# Editing a nanobody against a Streptomyces DUF5110 protein

The target was a DUF5110 domain-containing protein from Streptomyces, possibly a single domain of it.

Target sequence: MPGDARGEQGGLTLTVAAGGSGTLSLYDDDGSSTVSKRATTVRARYCEQASSGRLTIGAARGTFVGQADRRQWTVRFLGVRQAPKAVTASGRPLPASAWSWDGDRHTLRVTLPARSTQEAVTMSWRSA

Starting nanobody, numbered sequentially along its chain: QVQLVESGGGLVQAGGSLRLSCAASGSSSSFDRMGWYRQAPGKERELVAAIDSKGDTNYADSVKGRFTISRDNAKNTVYLQMNSLKPEDTAVYYCNFNNYKRKGTDLRIDFYWGKGTPVTVSS

The two are predicted to dock like this:
């Protein structure tokens, strides 16, 4: 088996390019074409305003052998030009240790709490 | 640099039809998802229809059975056939193209938006 993490224990990093809103289906499988005909699909939805953004990563749909039961997402938002004043997940503020903003690169990095892959994760950031 | 150009909007009577087109220029790669959003005055932008690279579609409930989305990958173009138009379909329509890439545990989403094309449906 390849040594790369399949995300079941380590987590995934999602980079969201600046100025975007939209919906995408993300596929998760075991990395093998033989068994990947049974894969999970995760919908990600992102809406960005001038000084805020909201991301929802939906519950996994479908099953495959070896799929992750829990997931920790790290999200990098490009083009965040002002320091965030608030970063929340599931309606609650995240601790400052869970996020950082690189003012030179205009990048907000957020580590979300690990959760069941059967639960949606919603987060938001606001600079003003 | 990717630029999206919408066309086909305008004024039409209720019950009429319009066909919107949106083409991308400045890209050497294909796109994973193409779609249409709309925004009426004083309202939030909402999804109308989307189509992925496998041809799977998603429609807002309010347009199912009346609107049809399609894509031409060779032209990097998305179309929206809008039939049986109603006054409540009046809005600015925006095309949206997205790319998704995965390398191991790293995923990336790029979003592109057009400037919008107005559609007015008179009663």
């Amino acid at each position: 088996m390849p040594g790369d993490a399949r995300g079941e224990q380590g987590g995934l990093t999602l980079t969201v390019a600046a100025g975007g809103s939209g919906t995408l289906s993300l596929y998760d499988d075991d990395g093998s074409s033989t068994v990947s005909k049974r894969a999970t699909t995760v919908r990600a939805r992102y809406c960005e305003q001038a000084s805020s953004g909201r991301l929802t990563i939906g519950a996994a749909r479908g099953t495959f052998v070896g799929q992750a039961d829990r997931r920790q997402w790290t999200v990098r938002f490009l083009g965040v030009r002002q320091a965030p004043k608030a970063v929340t997940a599931s309606g609650r503020p995240l601790p400052a240790s869970a996020w950082s903003w690189d003012g030179d690169r205009h990048t907000l990095r957020v580590t979300l709490p690990a959760r069941s892959t059967q639960e949606a994760v919603t987060m938001s950031w606001r600079s003003a | 640099q990717v630029q999206l150009v919408e066309s086909g909007g305008g004024l039409v009577q209720a019950g009429g039809s319009l066909r919107l087109s949106c083409a991308a220029s400045g890209s050497s790669s294909s796109f994973d998802r193409m779609g249409w959003y709309r925004q009426a005055p004083g309202k939030e932008r909402e999804l109308v229809a989307a189509i992925d690279s496998k041809g799977d579609t998603n429609y807002a409930d309010s347009v199912k059975g009346r609107f049809t989305i399609s894509r031409d990958n060779a032209k990097n173009t998305v179309y929206l056939q809008m039939n049986s138009l109603k006054p409540e379909d009046t809005a600015v329509y925006y095309c949206n193209f997205n790319n998704y890439k995965r390398k191991g545990t790293d995923l990336r989403i790029d979003f592109y938006w057009g400037k919008g094309t107005p559609v007015t449906v008179s009663s």

All structures and binding outcomes here were computed predictions, with nothing measured experimentally.

1. The first mutant combined Y100->M, R102->H and F111->Q in the nanobody's CDR3. Y100 had rested on target L24 and L26, R102 had bonded to target Y27's backbone and D28, and F111 had covered target V16, G20 to G22 and Y46. The mutant was a much poorer predicted binder than the starting design, which remained the current lead. It could not be placed reliably, and no single edit could be blamed.

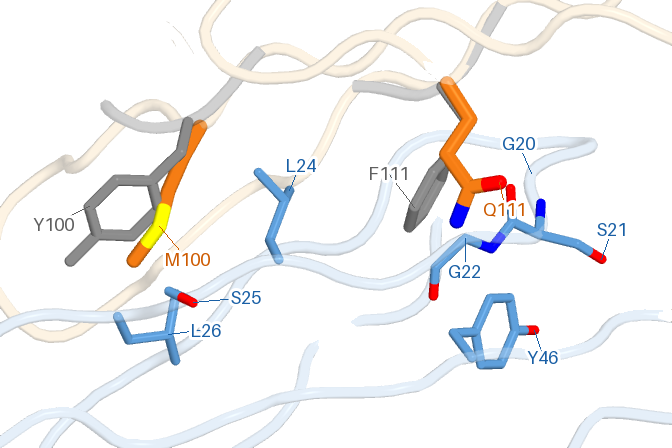
F111->Q and Y100->M overlaid on the starting pose near target L24, L26 and Y46, with old side chains gray, new ones orange and target residues blue. The close-ups each come from a single predicted structure, whose polar contacts are dashed; only those that persist from model to model count as bonds in the text.

2. Next came R33->N, L107->N and F111->I. R33, in CDR1, had touched target T23 and L24; L107 had nestled among target L12, L14, L26 and W73; and F111 had lain over target G20 to G22. The modelled interaction became far weaker. No dependable pose emerged, though a polar asparagine among hydrophobic residues was one plausible cost.

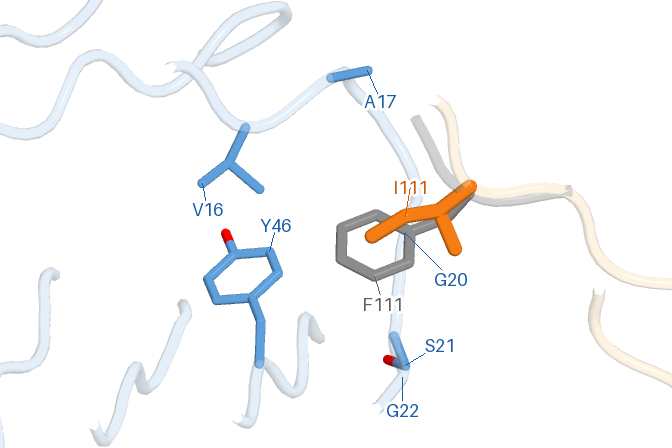
F111->I overlaid on the starting pose near target V16, S21 and Y46.

3. This mutant carried R33->D, K54->R and Y100->V. R33 had hydrogen-bonded to target T23's backbone, K54 in CDR2 had grazed target Y27, and Y100 had met target L24 and L26. It was a better predicted binder and became the current lead. D33 hydrogen-bonded to target S25's backbone and side chain, R54 leaned on target Y27, and V100 still reached target L26. Nanobody Y37 and D52 gained hydrogen bonds to target T23 and Y27, respectively, so the shorter side chains may have allowed a closer fit.

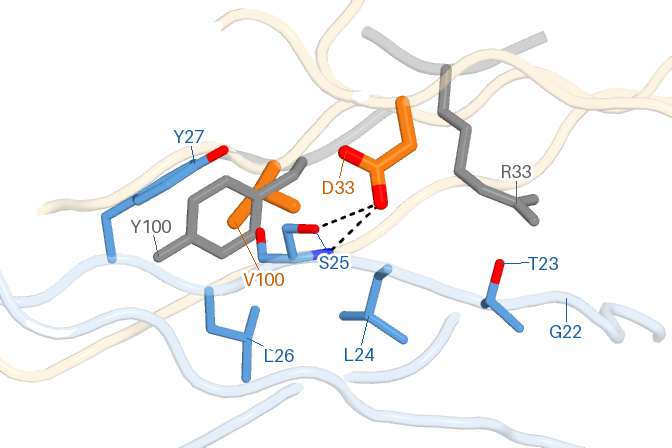
R33->D and Y100->V beside target G22 to Y27.

4. N98->D altered a CDR3 residue that had hydrogen-bonded to target T23's backbone. The edit was predicted to be harmful. D98 only skimmed target T23 and L24, probably because aspartate lacks the amide with which asparagine donates a hydrogen bond.

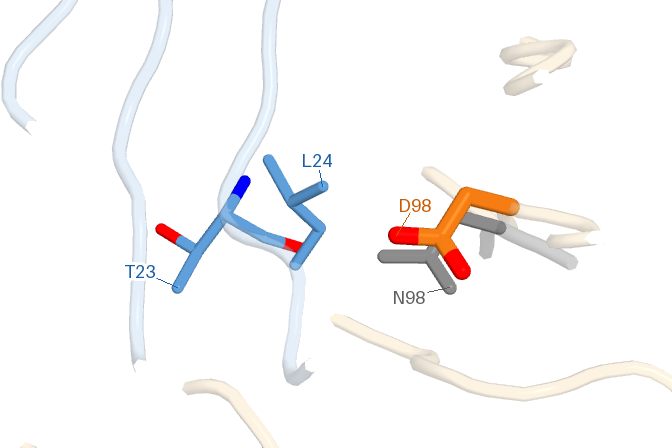
N98->D beside target T23 and L24.

5. D52->S, T105->S and L107->A came together. D52 had hydrogen-bonded to target Y27, T105 had touched target L12, and L107 had met target L14 and W73. The set was predicted to be harmless but was not kept. S52 preserved the hydrogen bond. S105 and A107 lost their packing yet stayed paired with the target backbone at T13 and T15, suggesting that main-chain bonds did much of the work there.

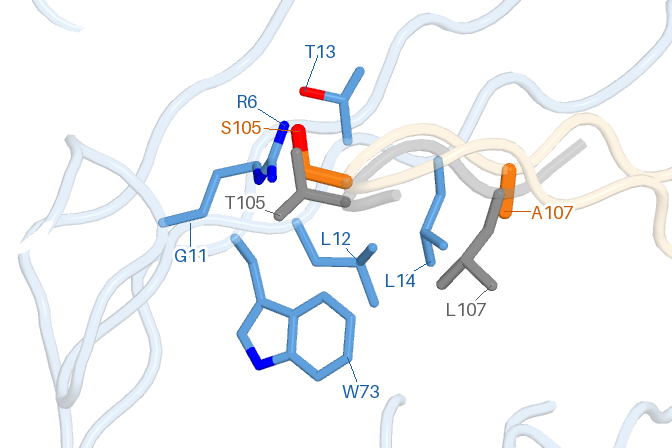
L107->A and T105->S near target L12, T13, L14 and W73.

6. D52->L changed only the CDR2 residue bonded to target Y27. The modelled interaction weakened. L52 made only glancing contact with target S25 and R43, and nanobody D33 lost its packing against target L24 and S25. Unlike serine, leucine could not preserve the hydrogen bond, which likely contributed.

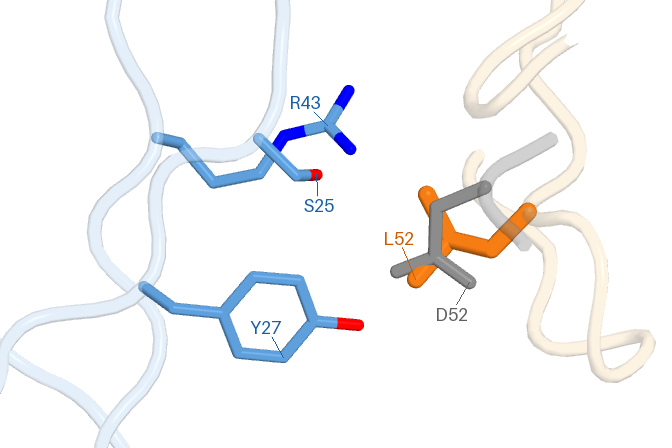
D52->L near target S25, Y27 and R43.

7. The edits were D56->E, R102->K and F111->L. D56 had brushed target R43, R102 had bonded to target Y27's backbone, and F111 had covered target G20 to G22. This was a far poorer predicted binder, with no trustworthy pose. Each edit preserved charge or hydrophobicity, so side-chain shape presumably mattered somewhere among them.

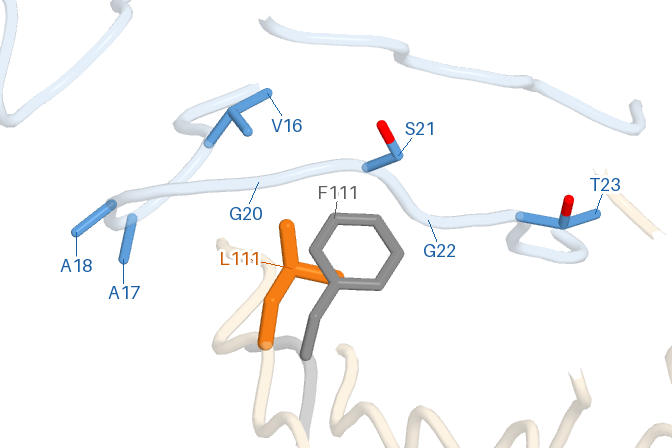
F111->L near target V16 and G20 to G22.

8. S53->Y and D56->T in CDR2 accompanied T105->G. S53 and D56 had lightly touched target Y27 and R43, respectively, while T105 had contacted target L12 and paired with target T13's backbone. The combination was predicted to be very harmful. The pose was too uncertain to explain why; bulk at 53 and flexibility at 105 were both possibilities.

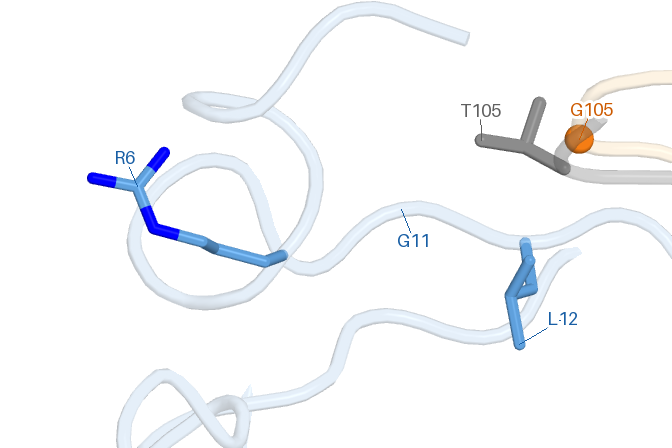
T105->G near target R6, G11 and L12.

9. This mutant joined A50->N, D106->Y and I109->M. A50 had grazed target T23, D106 had grazed target T13, and I109 had sat against target L14 and L24. Predicted binding was essentially unchanged, and the current lead stayed. M109 reproduced isoleucine's contacts, N50 remained marginal, and Y106 settled on target T13. Added packing may have offset hydrogen bonds lost by nanobody D33 and Y37.

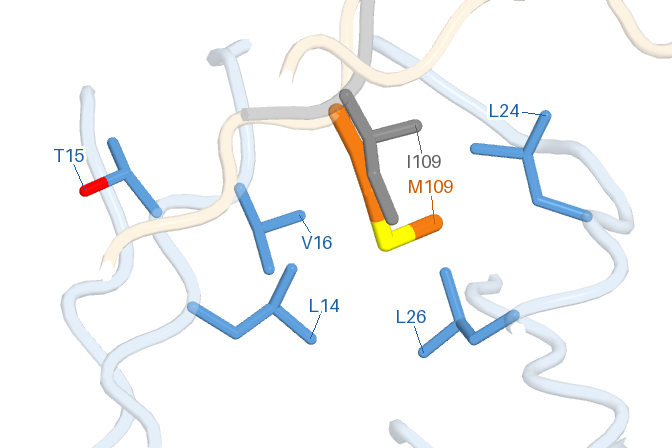
I109->M among target L14, V16 and L24.

10. R108->V and I109->V altered CDR3 neighbours: R108 had lain on target T15, and I109 on target L14 and L24. The modelled interaction grew stronger, making this the current lead. Those contacts persisted, V109 added target V16, and nanobody Y37 gained a hydrogen bond to target T23's side chain. Valine favors extended strands, which may have suited this segment's backbone pairing with target T15 and A17.

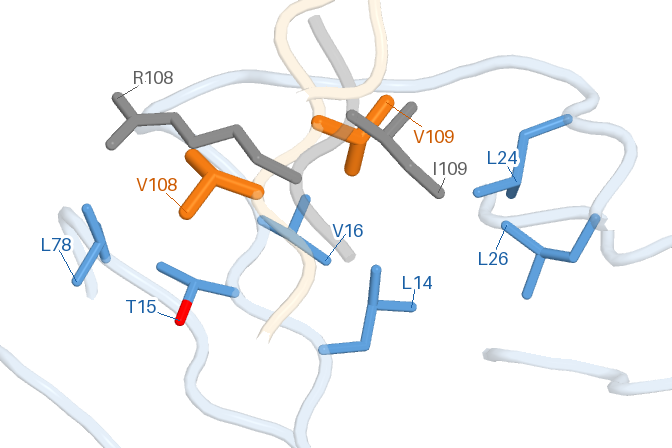
I109->V and R108->V near target L14, T15, V16 and L24.

11. S53->I, N58->D and L107->F followed. S53 had skimmed target Y27, N58 in CDR2 had touched target R43, and L107 had occupied the target's L12, L14, L26 and W73 patch. The set was predicted to be helpful and was carried forward. I53 rested on target Y27, F107 held the same patch, D58 formed salt bridges with target R43 and R61, and nanobody D52 also paired with R43. Charge complementarity probably helped, though no edit was isolated.

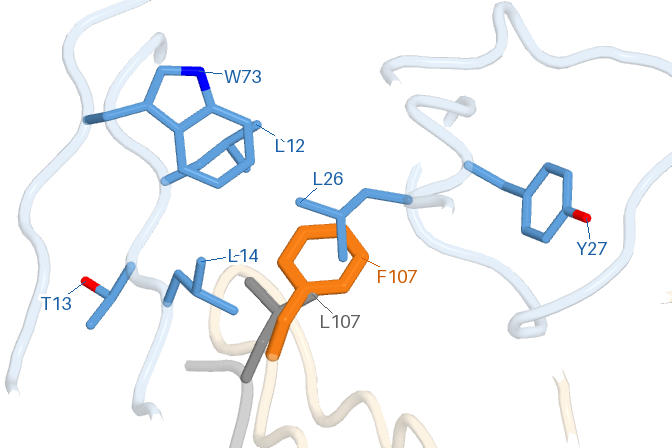
L107->F among target L12, L14, L26 and W73.

12. T105->N replaced a residue that had touched target L12 and paired with target T13's backbone. The edit was predicted to be neutral and was not adopted. N105 kept both contacts, consistent with a position relying mainly on its backbone.

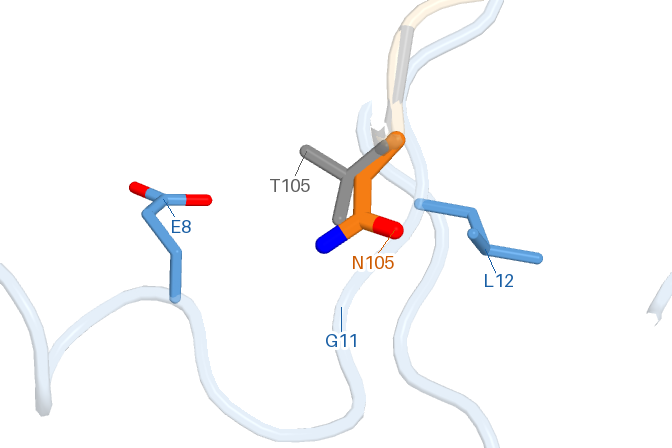
T105->N near target E8, G11 and L12.

13. V100->D changed a CDR3 residue by then only lightly touching target S25 and L26. The modelled interaction became much weaker. D100 still brushed L26, and target V16 switched from nanobody V109 to F111. These small shifts explained little; the likely cost was a charge beside a hydrophobic surface that had accepted tyrosine and valine.

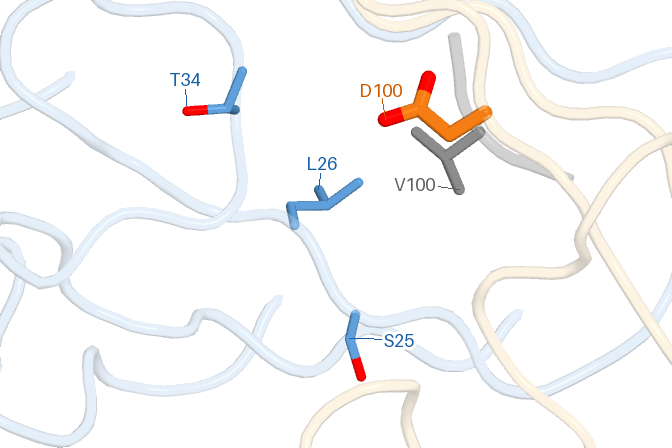
V100->D near target S25, L26 and T34.

14. D52->N was paired with D106->W. D52 had formed a salt bridge with target R43, and D106 had scarcely reached target T13. The mutant was a much poorer predicted binder. N52 lay against target S25 without the bridge, W106 contacted target T13 and R76, and nanobody I53 lost its packing on target Y27. Either the missing charge or the bulky tryptophan could have been responsible.

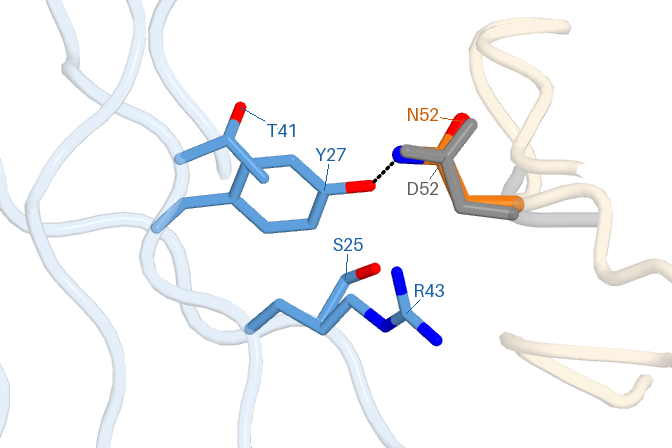
D52->N near target S25, Y27 and R43.

15. D56->Q came with R102->Y. D56 had grazed target R43, while R102 had bonded to target Y27's backbone and formed a salt bridge with target D29. The pair was predicted to be harmful. Y102 found no lasting contact, and although Q56 gained a backbone hydrogen bond to target R43, nanobody D58 lost its bridge there. The lost charge pairs plausibly outweighed the gains.

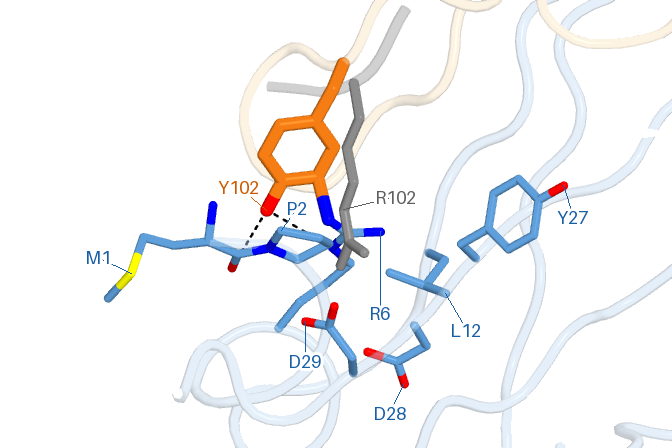
R102->Y near target Y27, D28 and D29.

16. D58->K reversed the charge of a residue paired with target R43 and R61. The result was a poorer predicted binder. K58 still touched R43, but the salt bridges were gone, supporting a preference for an acid beside these arginines.

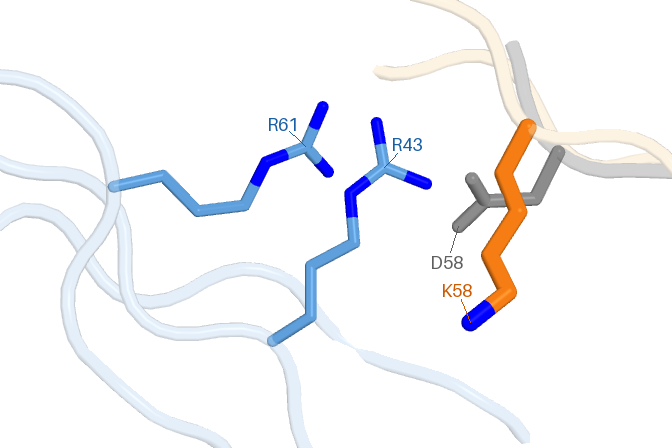
D58->K beside target R43 and R61.

17. D106->G removed a CDR3 side chain in slight contact with target T13. The modelled interaction got weaker. G106 made similarly faint contact, while nanobody D58 lost its bridge to target R43. Local contacts did not explain this, but glycine may have loosened the paired strand.

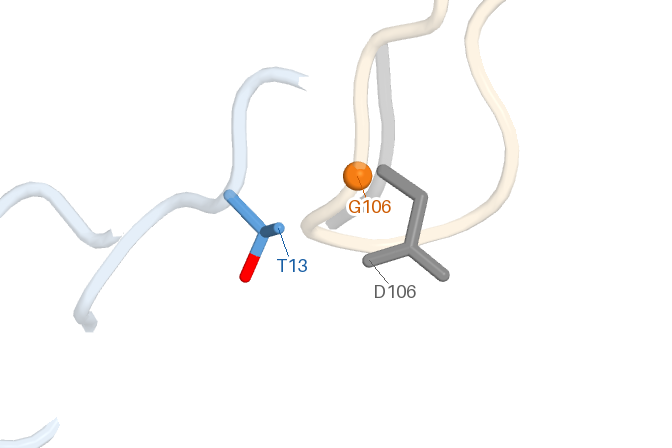
D106->G beside target T13.

18. N96->D edited the base of CDR3, where N96 had hydrogen-bonded to target S21's backbone. The mutant was a better predicted binder and became the current lead. D96 and nanobody Y37 now rested against target S21, and framework E44 met target Q49. However, Y37 lost its hydrogen bonds to target T23, and nanobody D52 its bridge to target R43. The interface may have resettled, but the contacts did not clearly explain the gain.

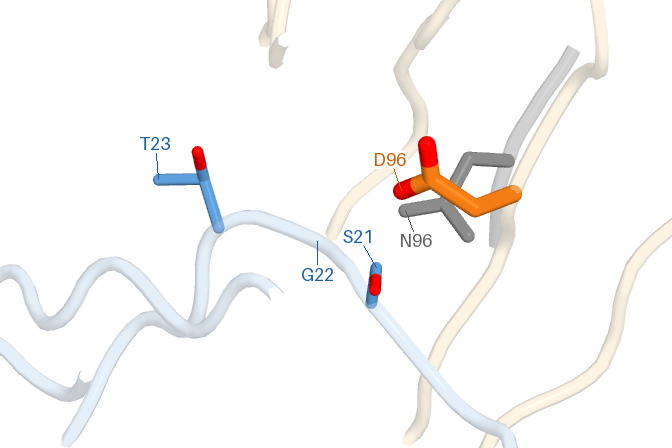
N96->D near target S21, G22 and T23.

That last mutant was the best overall, and a far better predicted binder than the starting nanobody. It carried R33->D, S53->I, K54->R, N58->D, N96->D, Y100->V, L107->F, R108->V and I109->V.

Final sequence: QVQLVESGGGLVQAGGSLRLSCAASGSSSSFDDMGWYRQAPGKERELVAAIDIRGDTDYADSVKGRFTISRDNAKNTVYLQMNSLKPEDTAVYYCDFNNVKRKGTDFVVDFYWGKGTPVTVSS

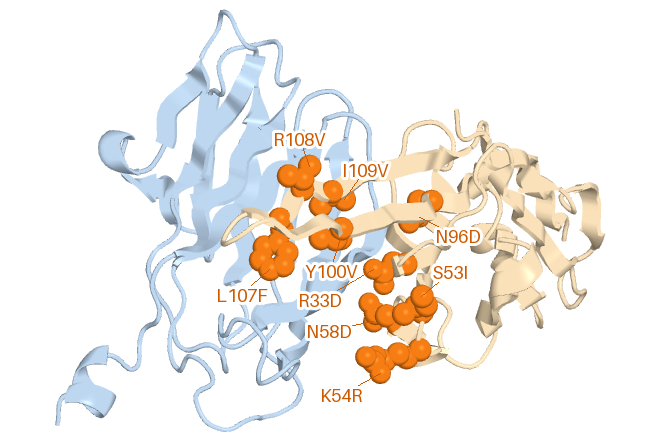
The final complex, with the target pale blue, the nanobody pale orange and side chains differing from the start as orange spheres.

The predictions favored a CDR3 strand paired with the target backbone at T13 and T15 through nanobody positions 105, 107 and 109. Hydrophobic F107 and V109 covered the target's leucine-rich face, although alanine at 107 and methionine at 109 were tolerated in combinations, and 105 accepted other small polar residues. Nanobody F111 covered the target's G20 and S21 loop, and R102 reached target Y27 and D29. Every mutant altering F111 or R102 fared worse, though neither was edited alone.

Around this core, the predictions favored asparagine at nanobody position 98 for target T23's backbone, an uncharged residue such as valine at 100, and aspartates at 58, facing target R43 and R45 in the final model, and at 96, beside target S21. Aspartate at 33, bonded to target S25, arrived within a helpful combination. They disfavored aspartate at 98 and especially 100, lysine at 58, leucine at 52 and glycine at 106.